The target was the urease accessory protein UreE from Oscillatoriales.

Target sequence: MLVFTQKLAPDLDRIPDWTIALTAEQRTKTRQHIDIPGADRMTLCLDRGVNISEGDRLISETGDKVVAIVAQPEPVITVTAQTNLDLIRAAYHLGNRHVPLEITSQYLRLEPDGVLADLLIKLGCHVTQEIAPFYPDRGAYHGHDH

Starting antibody Fv, with its heavy chain (HC) and light chain (LC) each numbered sequentially: VH: EVQLQQSGPELVQPGASVKISCKTSGYTITDRKIHWVKQSHGKSLEWIGGIDPEDDETSYKQSFKDKATLTVDKSSSTAYMELNSLTSEDSAVYYCATGQFKYWGQGTLVTVSA VL: DILLTQSPAILSVSPGERVSFSCRASQSVEFYLHWFQQRINGSPRLLIEYIFYLASGIPSRFSGSGSGTDFTLTINSVESEDIADYYCQQTKSDTITFGSGTKLEIK

Predicted starting complex, target first:
């Protein structure tokens, strides 16, 4: 039985024993069963409030096994704008609505939402639907987990 | 360090059987599924099947269900693949792999004389 | 079984050139698409997992892209040690399959 109970500090030089892909929503779950097609079965049993980030490694209950987490590609809306100011304004409006949002200097990303897509277009942004890894910043909710 | 050490080359006659070993080290054998892959000379890789050493659950590609038998000896940390009723089409290099195919054995050449 | 077709069968390029390897699946494999390198007389070596993610120790000149049924492995600037066969693999189905392979030759 493979059970992973703790999150380790990032170590990009460590070769993990397994790599699993999880959506942004799955990375918020502290308890889940994972079946890797053609591979192993495992269980995540993390402390309440722990959030998993891209590149995080989890350690097994027995302390000797490591699994690496990567972002599962998923449906997203990618947002660009002609000016950085327009992109900043878009991030502000989405933040006011508590939207889980990936923020970069070149684009924003969020879960597909027709109403938010219309808002973004009205704010002068260009909106594209695609399948991509999604790394939302959960803001204050992320920092308030105890 | 995870390592898979396979048994040496086999020269066998048509109709015979051969048993290839894959000795694991650097991890506990029951922690990981073991896969077997065939590569005929100059050809692509072909998955044969896999075994979960924890419960001996096996899965096979349909074309290998009557050809290959996968087993594990936990006490020696060794996986085995037995190929029966050999023909010239079974002449190939055979690999074991584990850790989501991150670790591979060195390969075992099987030559069926005819 | 899910058939993975790689094209072309052989790529011949000069050092430093950008090269791309194509892999097409007979049905969607979602994101369960992986890439392997096999040098002459060597075992297969995992390059990329889940379309995009470089395995440990793989140089950043390798990258992957695609979705669903169409996938690409790219080497930005080919080096002499990249002479090898390249295979895609899918793990979406219970029956794992590998692509037909593409041989990379350096002029």
């Amino acid at each position: 039985m493979l059970v992973f109970t703790q999150k380790l500090a990032p170590d990009l030089d460590r070769i993990p024993d397994w790599t699993i892909a999880l959506t942004a929503e799955q990375r918020t779950k502290t308890r889940q069963h994972i079946d890797i097609p053609g591979a192993d079965r495992m269980t995540l049993c993390l402390d309440r409030g722990v959030n998993i980030s891209e590149g995080d490694r989890l350690i097994s209950e027995t302390g000797d096994k490591v699994v690496a987490i990567v972002a599962q590609p998923e449906p997203v809306i990618t947002v660009t704008a002609q000016t950085n100011l327009d992109l900043i304004r878009a991030a502000y409006h989405l933040g006011n609505r508590h939207v889980p949002l990936e923020i970069t200097s070149q684009y924003l990303r969020l879960e597909p939402d027709g109403v938010l897509a219309d808002l973004l277009i009205k704010l002068g942004c260009h909106v594209t639907q695609e399948i991509a890894p999604f790394y939302p910043d959960r803001g204050a909710y992320h920092g308030h987990d105890h | 360090e995870v390592q898979l050490q396979q048994s040496g080359p086999e020269l066998v006659q048509p109709g015979a059987s051969v048993k290839i070993s894959c000795k694991t080290s650097g991890y506990t054998i029951t922690d990981r599924k073991i896969h077997w892959v065939k590569q005929s000379h100059g050809k692509s890789l072909e998955w044969i099947g896999g075994i979960d050493p924890e419960d001996d659950e096996t899965s096979y590609k349909q074309s290998f269900k009557d050809k290959a038998t996968l087993t594990v000896d936990k006490s020696s940390s060794t996986a085995y693949m037995e190929l029966n009723s050999l023909t010239s089409e079974d002449s190939a290099v055979y690999y074991c792999a584990t850790g989501q195919f991150k670790y591979w054995g060195q390969g075992t050449l099987v030559t069926v004389s005819a | 079984d899910i058939l993975l077709t790689q094209s072309p069968a052989i790529l011949s390029v000069s050092p430093g050139e950008r090269v791309s390897f194509s892999c097409r699946a007979s049905q969607s494999v979602e994101f369960y698409l992986h890439w392997f390198q096999q040098r002459i007389n060597g075992s297969p070596r995992l390059l990329i997992e889940y379309i995009f993610y470089l395995a440990s120790g793989i140089p950043s000149r390798f990258s992957g892209s695609g979705s669903g049924t169409d996938f690409t492995l790219t080497i930005n600037s080919v080096e002499s040690e990249d002479i090898a066969d390249y295979y895609c693999q899918q793990t979406k189905s219970d029956t794992i399959t590998f692509g037909s392979g593409t041989k990379l030759e350096i002029k």

Every structure and binding outcome here is a prediction from a computer model, and none was measured.

The first mutant combined HC Lys33Arg with LC Tyr53His and was predicted to bind more tightly. In CDR-L2, LC Tyr53 had rested against the target's Val70 and hydrogen-bonded to the backbone of Ala71. Histidine kept both interactions, added a hydrogen bond to the target's Glu54, and made contact with Ala71 and Pro133. In CDR-H1, HC Lys33 had touched the target's Ala39 and formed a backbone hydrogen bond with Asp40, whereas arginine found no lasting partner.

The antibody also shifted, bringing HC Val2 and HC Arg32 against the target's Ile15, while LC Glu49 lost its hydrogen bond to the target's Thr19. A compact, polar ring may have suited the spot beside Glu54, but this mutant could not separate the two swaps. Both entered the working design.

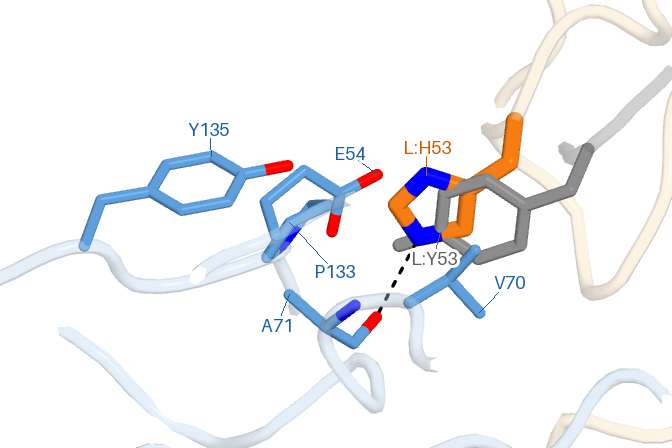
LC Tyr53His near the target's Glu54, Val70, Ala71 and Pro133, with the old side chain in gray, the new one in orange and target residues in blue. Only one of the repeated predictions is pictured each time, with dashes for its possible hydrogen bonds; a bond that most other predictions lack is treated as absent in the text.

LC Phe52Leu was predicted to be tolerated, with little change in affinity. This CDR-L2 phenylalanine had lain across the target's Pro73, Ala132 and Pro133. Leucine gave up the alanine but still reached both prolines, which suggested that a smaller nonpolar side chain could cover the patch adequately. The working design kept phenylalanine.

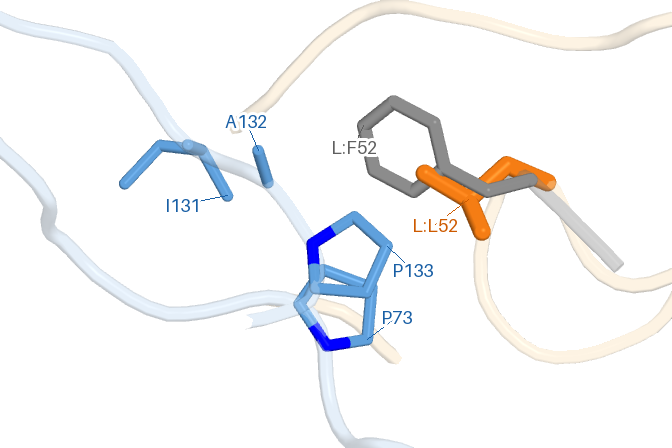
LC Phe52Leu beside the target's Pro73, Ile131, Ala132 and Pro133.

With LC Phe31Val, predicted affinity was much lower. The phenylalanine, in CDR-L1, had spanned the target's Ala21, Gln72 and Pro73, and valine no longer reached Ala21. A short, branched side chain buries much less surface than an aromatic ring, and that lost coverage probably accounted for the drop. LC Phe31 stayed.

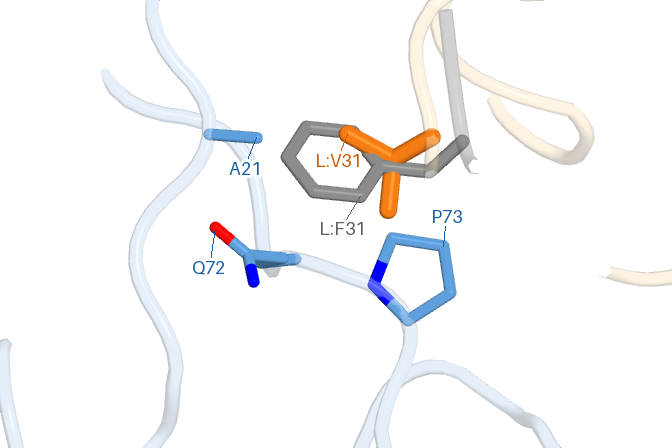
LC Phe31Val with the target's Ala21, Gln72 and Pro73.

Next door, LC Tyr32Glu left predicted binding about the same. Tyrosine had leaned against the target's Pro37, while glutamate made no persistent contact. Rings often stack well on proline, but this pairing apparently contributed little. The swap was not carried forward.

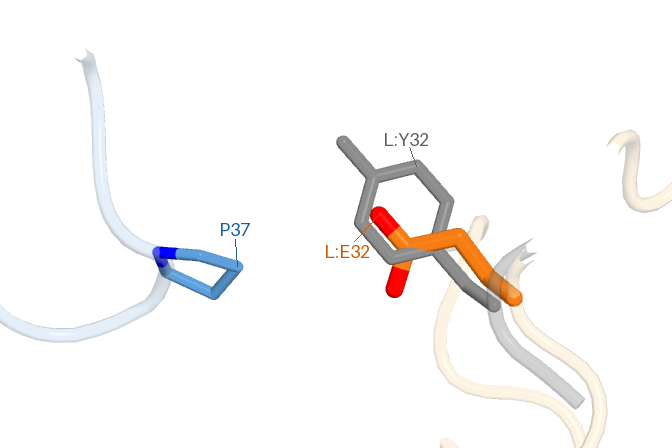
LC Tyr32Glu next to the target's Pro37.

Pairing LC Phe52Leu with LC His53Tyr was predicted to weaken binding sharply. The restored tyrosine held on to the target's Val70 and Ala71 but lacked histidine's contacts with Glu54 and Pro133. The antibody shifted, and LC Leu52 touched Pro133 without reaching Pro73. Since leucine alone had been tolerated, the likely cause was the tyrosine, either by itself or through its effect on its neighbor. The working design was unchanged.

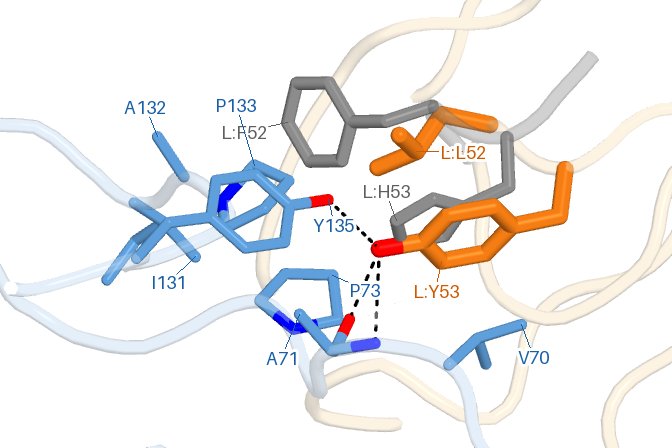
LC His53Tyr and LC Phe52Leu among the target's Val70, Ala71, Pro73 and Pro133.

LC Tyr50His together with LC Phe52Trp was predicted to be highly damaging. In the working design, LC Tyr50 of CDR-L2 hydrogen-bonded to the backbone of the target's Thr19 and nestled against Thr19, Ala21 and Val70. The mutant could not be placed reliably on the target, so there were no new contacts to interpret. Histidine may have been too short to do the tyrosine's job, or tryptophan too bulky for the target's Pro73 and Pro133. Neither swap was kept.

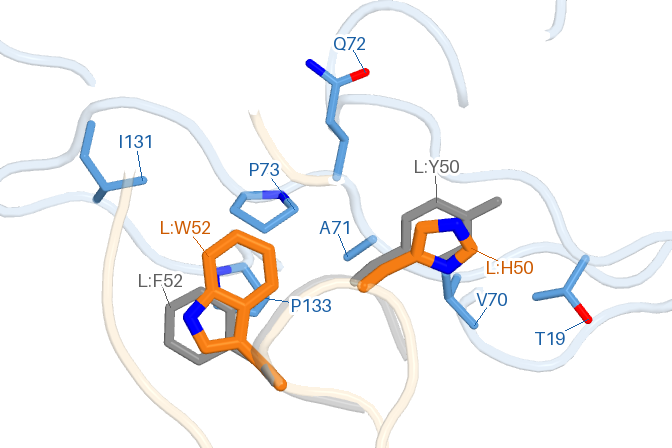
LC Tyr50His and LC Phe52Trp laid onto the working design's pose, near the target's Thr19, Val70, Pro73 and Pro133.

The mutant carrying HC Tyr103Gly and LC Tyr50Leu was predicted to bind far more weakly. Glycine removed the contact that HC Tyr103, in CDR-H3, had made with the target's Ile15. LC Leu50, with no hydroxyl, lost the hydrogen bond to the target's Thr19 backbone and only grazed Ala21, Val70 and Pro73. LC Glu49 regained its hydrogen bond to the target's Thr19, apparently without making up the difference. Either swap could have been responsible, and both tyrosines stayed.

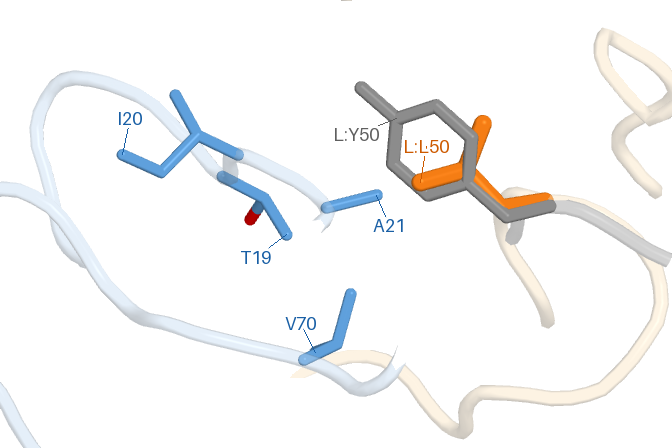
LC Tyr50Leu facing the target's Thr19, Ile20, Ala21 and Val70.

LC Asp94Glu, in CDR-L3, was predicted to be neutral. Neither side chain engaged the target consistently, so lengthening the residue while keeping its charge had little to act on. The working design retained aspartate.

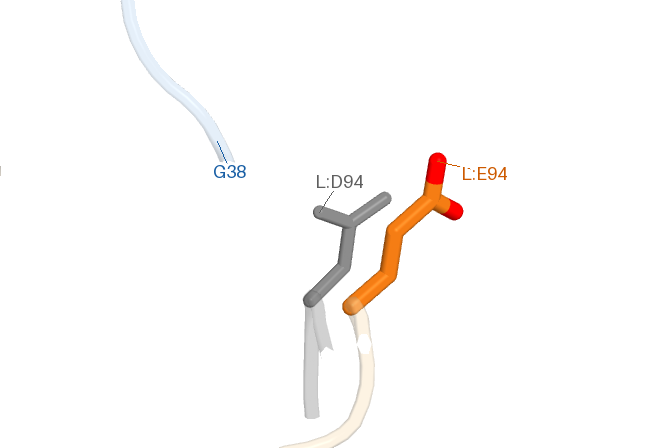
LC Asp94Glu and the target's Gly38.

Predicted affinity also held roughly steady with HC Thr30Val and HC Tyr103Trp. The CDR-H1 threonine had only brushed the target's Lys65, and valine made no regular contact. Tryptophan sat against the target's Ile15 as tyrosine had, so the larger ring seemed to offer nothing extra. Neither swap was adopted.

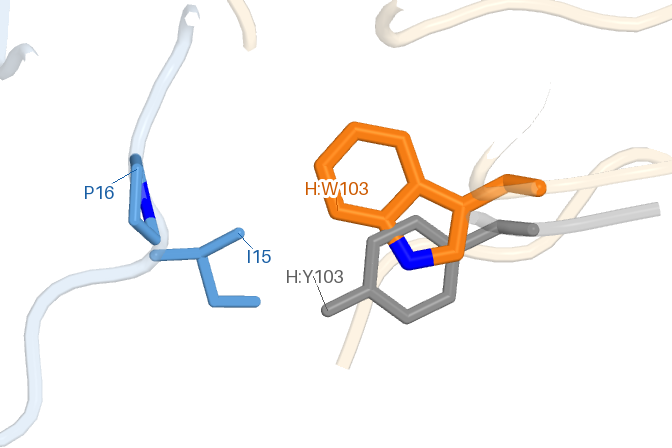
HC Tyr103Trp beside the target's Ile15 and Pro16.

HC Asp31Gly combined with LC Phe52Leu was predicted to be advantageous. The CDR-H1 aspartate had formed a salt bridge with the target's Lys65, but it also sat close to the like-charged Asp17. Glycine removed both the attraction and the repulsion, and only skimmed the target's Trp18 and Lys65. LC Leu52 again covered the target's Pro73 and Pro133, while LC His53 lost its contacts with Glu54 and Pro133.

Because leucine alone had made little difference, glycine was the more likely source of the gain. Perhaps the repulsion had outweighed the salt bridge, or the loop benefited from more room. Both swaps joined the working design.

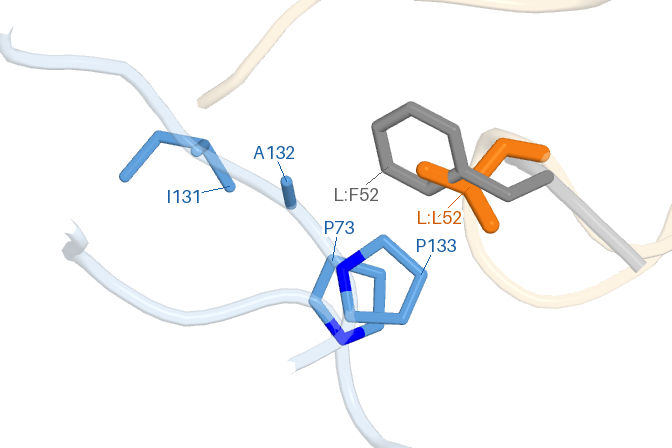
LC Phe52Leu against the target's Pro73, Ile131, Ala132 and Pro133.

HC Arg33Leu with LC His53Tyr was predicted to lower affinity substantially. By this stage HC Arg33 had a hydrogen bond to the backbone of the target's Gly38, which leucine traded for contact with Ala39 and a backbone hydrogen bond with Asp40. LC Tyr53 made the same contacts with the target's Val70 and Ala71 as histidine, so those did not explain the loss. The antibody shifted, however, drawing LC Tyr50 off the target's Val70 and putting HC Arg32 near the like-charged Lys65. The swaps could not be judged separately, and both were dropped.

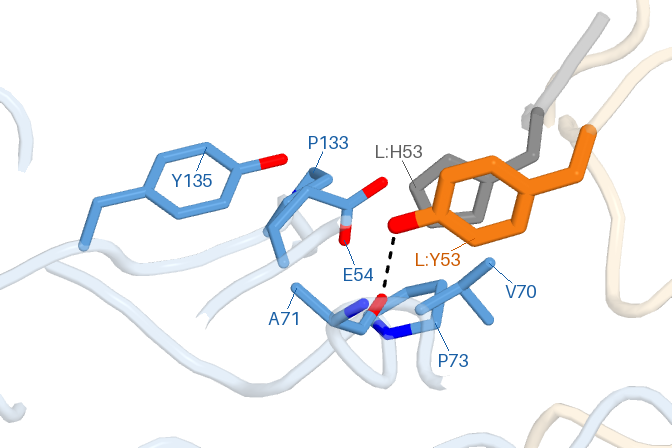
LC His53Tyr near the target's Glu54, Val70, Ala71 and Pro133.

On its own, HC Tyr103Arg was predicted to strengthen binding. Arginine preserved the contact with the target's Ile15, something its long hydrocarbon stem allows, and the neighboring HC Lys102 newly settled against the target's Ile15, Pro16 and Asp17. The benefit may have come from this closer fit of CDR-H3, possibly helped by extra positive charge near an acidic target residue. This mutant became the working design.

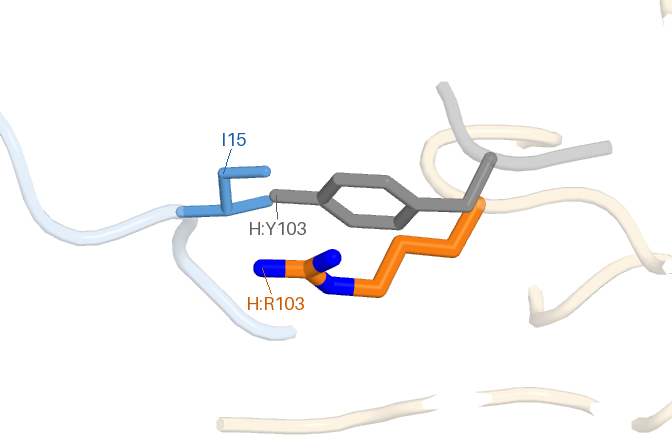
HC Tyr103Arg alongside the target's Ile15.

A double reversion, HC Arg103Tyr and LC His53Tyr, was predicted to bind much more weakly. HC Tyr103 made only glancing contact with the target's Ile15, and HC Lys102 lost its hold on the target's Ile15, Pro16 and Asp17. LC Tyr53 also lacked the hydrogen bond to the target's Glu54, which histidine had re-formed in the working design. Both swaps probably contributed, and neither was kept. Every return to LC Tyr53 had now accompanied a large predicted loss, though always with a second swap and once when histidine had no Glu54 bond to lose.

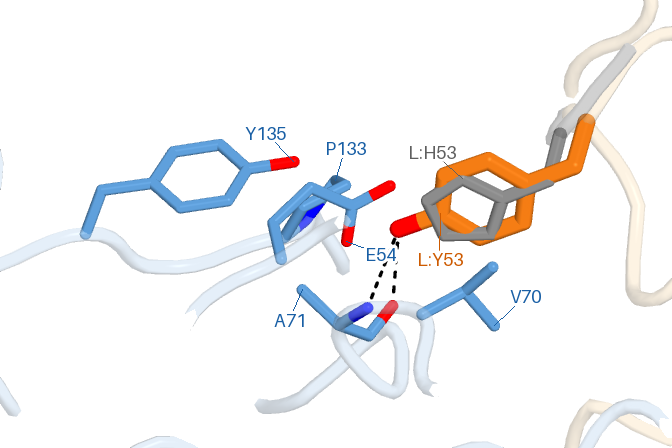
LC His53Tyr with the target's Glu54, Val70, Ala71 and Pro133.

HC Gly31Val plus HC Gly99His was predicted to be severely damaging. HC Gly31 had lightly touched the target's Trp18 and Lys65, and HC Gly99, in CDR-H3, had just reached the target's Asp17. Modelling gave no trustworthy placement for this mutant. The added side chains may have crowded the interface or prevented loop shapes that glycine permits, but which swap mattered was unclear. Both glycines stayed.

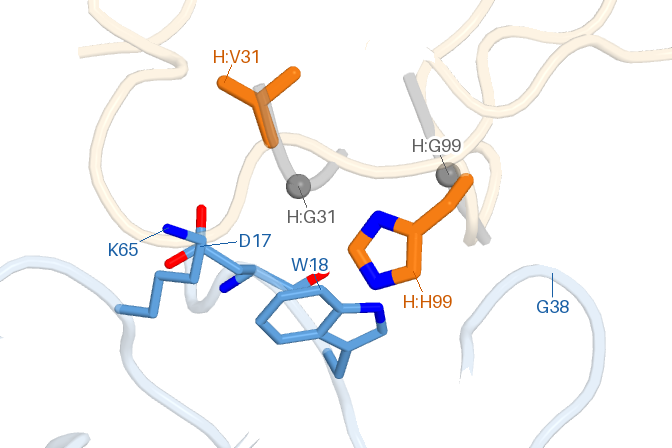
HC Gly99His and HC Gly31Val laid onto the working design's pose, near the target's Asp17, Trp18, Gly38 and Lys65.

The best design overall carried HC Asp31Gly, HC Lys33Arg, HC Tyr103Arg, LC Phe52Leu and LC Tyr53His. It was predicted to bind far more tightly than the starting antibody, and its interface was modelled with confidence.

Final sequence: VH: EVQLQQSGPELVQPGASVKISCKTSGYTITGRRIHWVKQSHGKSLEWIGGIDPEDDETSYKQSFKDKATLTVDKSSSTAYMELNSLTSEDSAVYYCATGQFKRWGQGTLVTVSA VL: DILLTQSPAILSVSPGERVSFSCRASQSVEFYLHWFQQRINGSPRLLIEYILHLASGIPSRFSGSGSGTDFTLTINSVESEDIADYYCQQTKSDTITFGSGTKLEIK

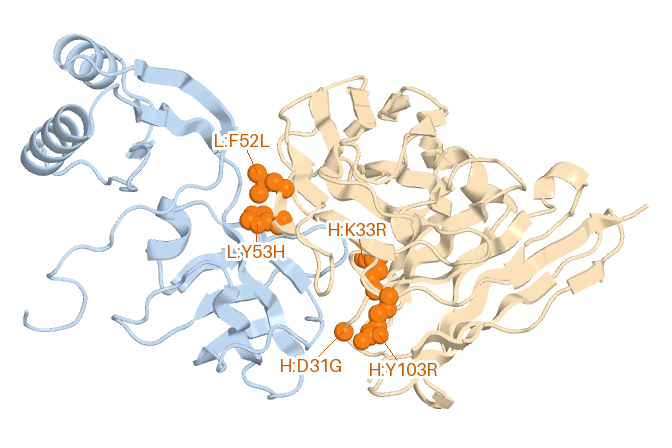
The final complex, with the target in pale blue, the antibody in pale orange and side chains that differ from the start as orange spheres.

The predictions favored a light chain that covered the target's largely nonpolar surface around Ala21, Val70, Pro73 and Pro133. That meant the reach of phenylalanine at LC 31, leucine or phenylalanine at LC 52, and histidine at LC 53, next to the target's Ala71 backbone and Glu54. Tyrosine at LC 50 looked worth preserving, although it was never replaced alone. Along with LC Glu49, HC Gln100 and HC Lys102, it hydrogen-bonded to the target's Thr19, a hub of the modelled interface.

On the heavy chain, the predictions favored basic side chains facing the target's Ile15 to Trp18 stretch: HC Arg32 paired with Asp17, HC Lys102 lying along the stretch, and HC Arg103 against Ile15. The best design also had HC Arg33 at the target's Gly38 backbone and glycines at HC 31 and HC 99, though none was tested in isolation. LC 32 and LC 94 each accepted glutamate with little predicted effect. The predictions argued against shortening LC Phe31 and, less directly, against tyrosine at LC 53, an acidic residue at HC 31, and adding bulk at both of those glycines together.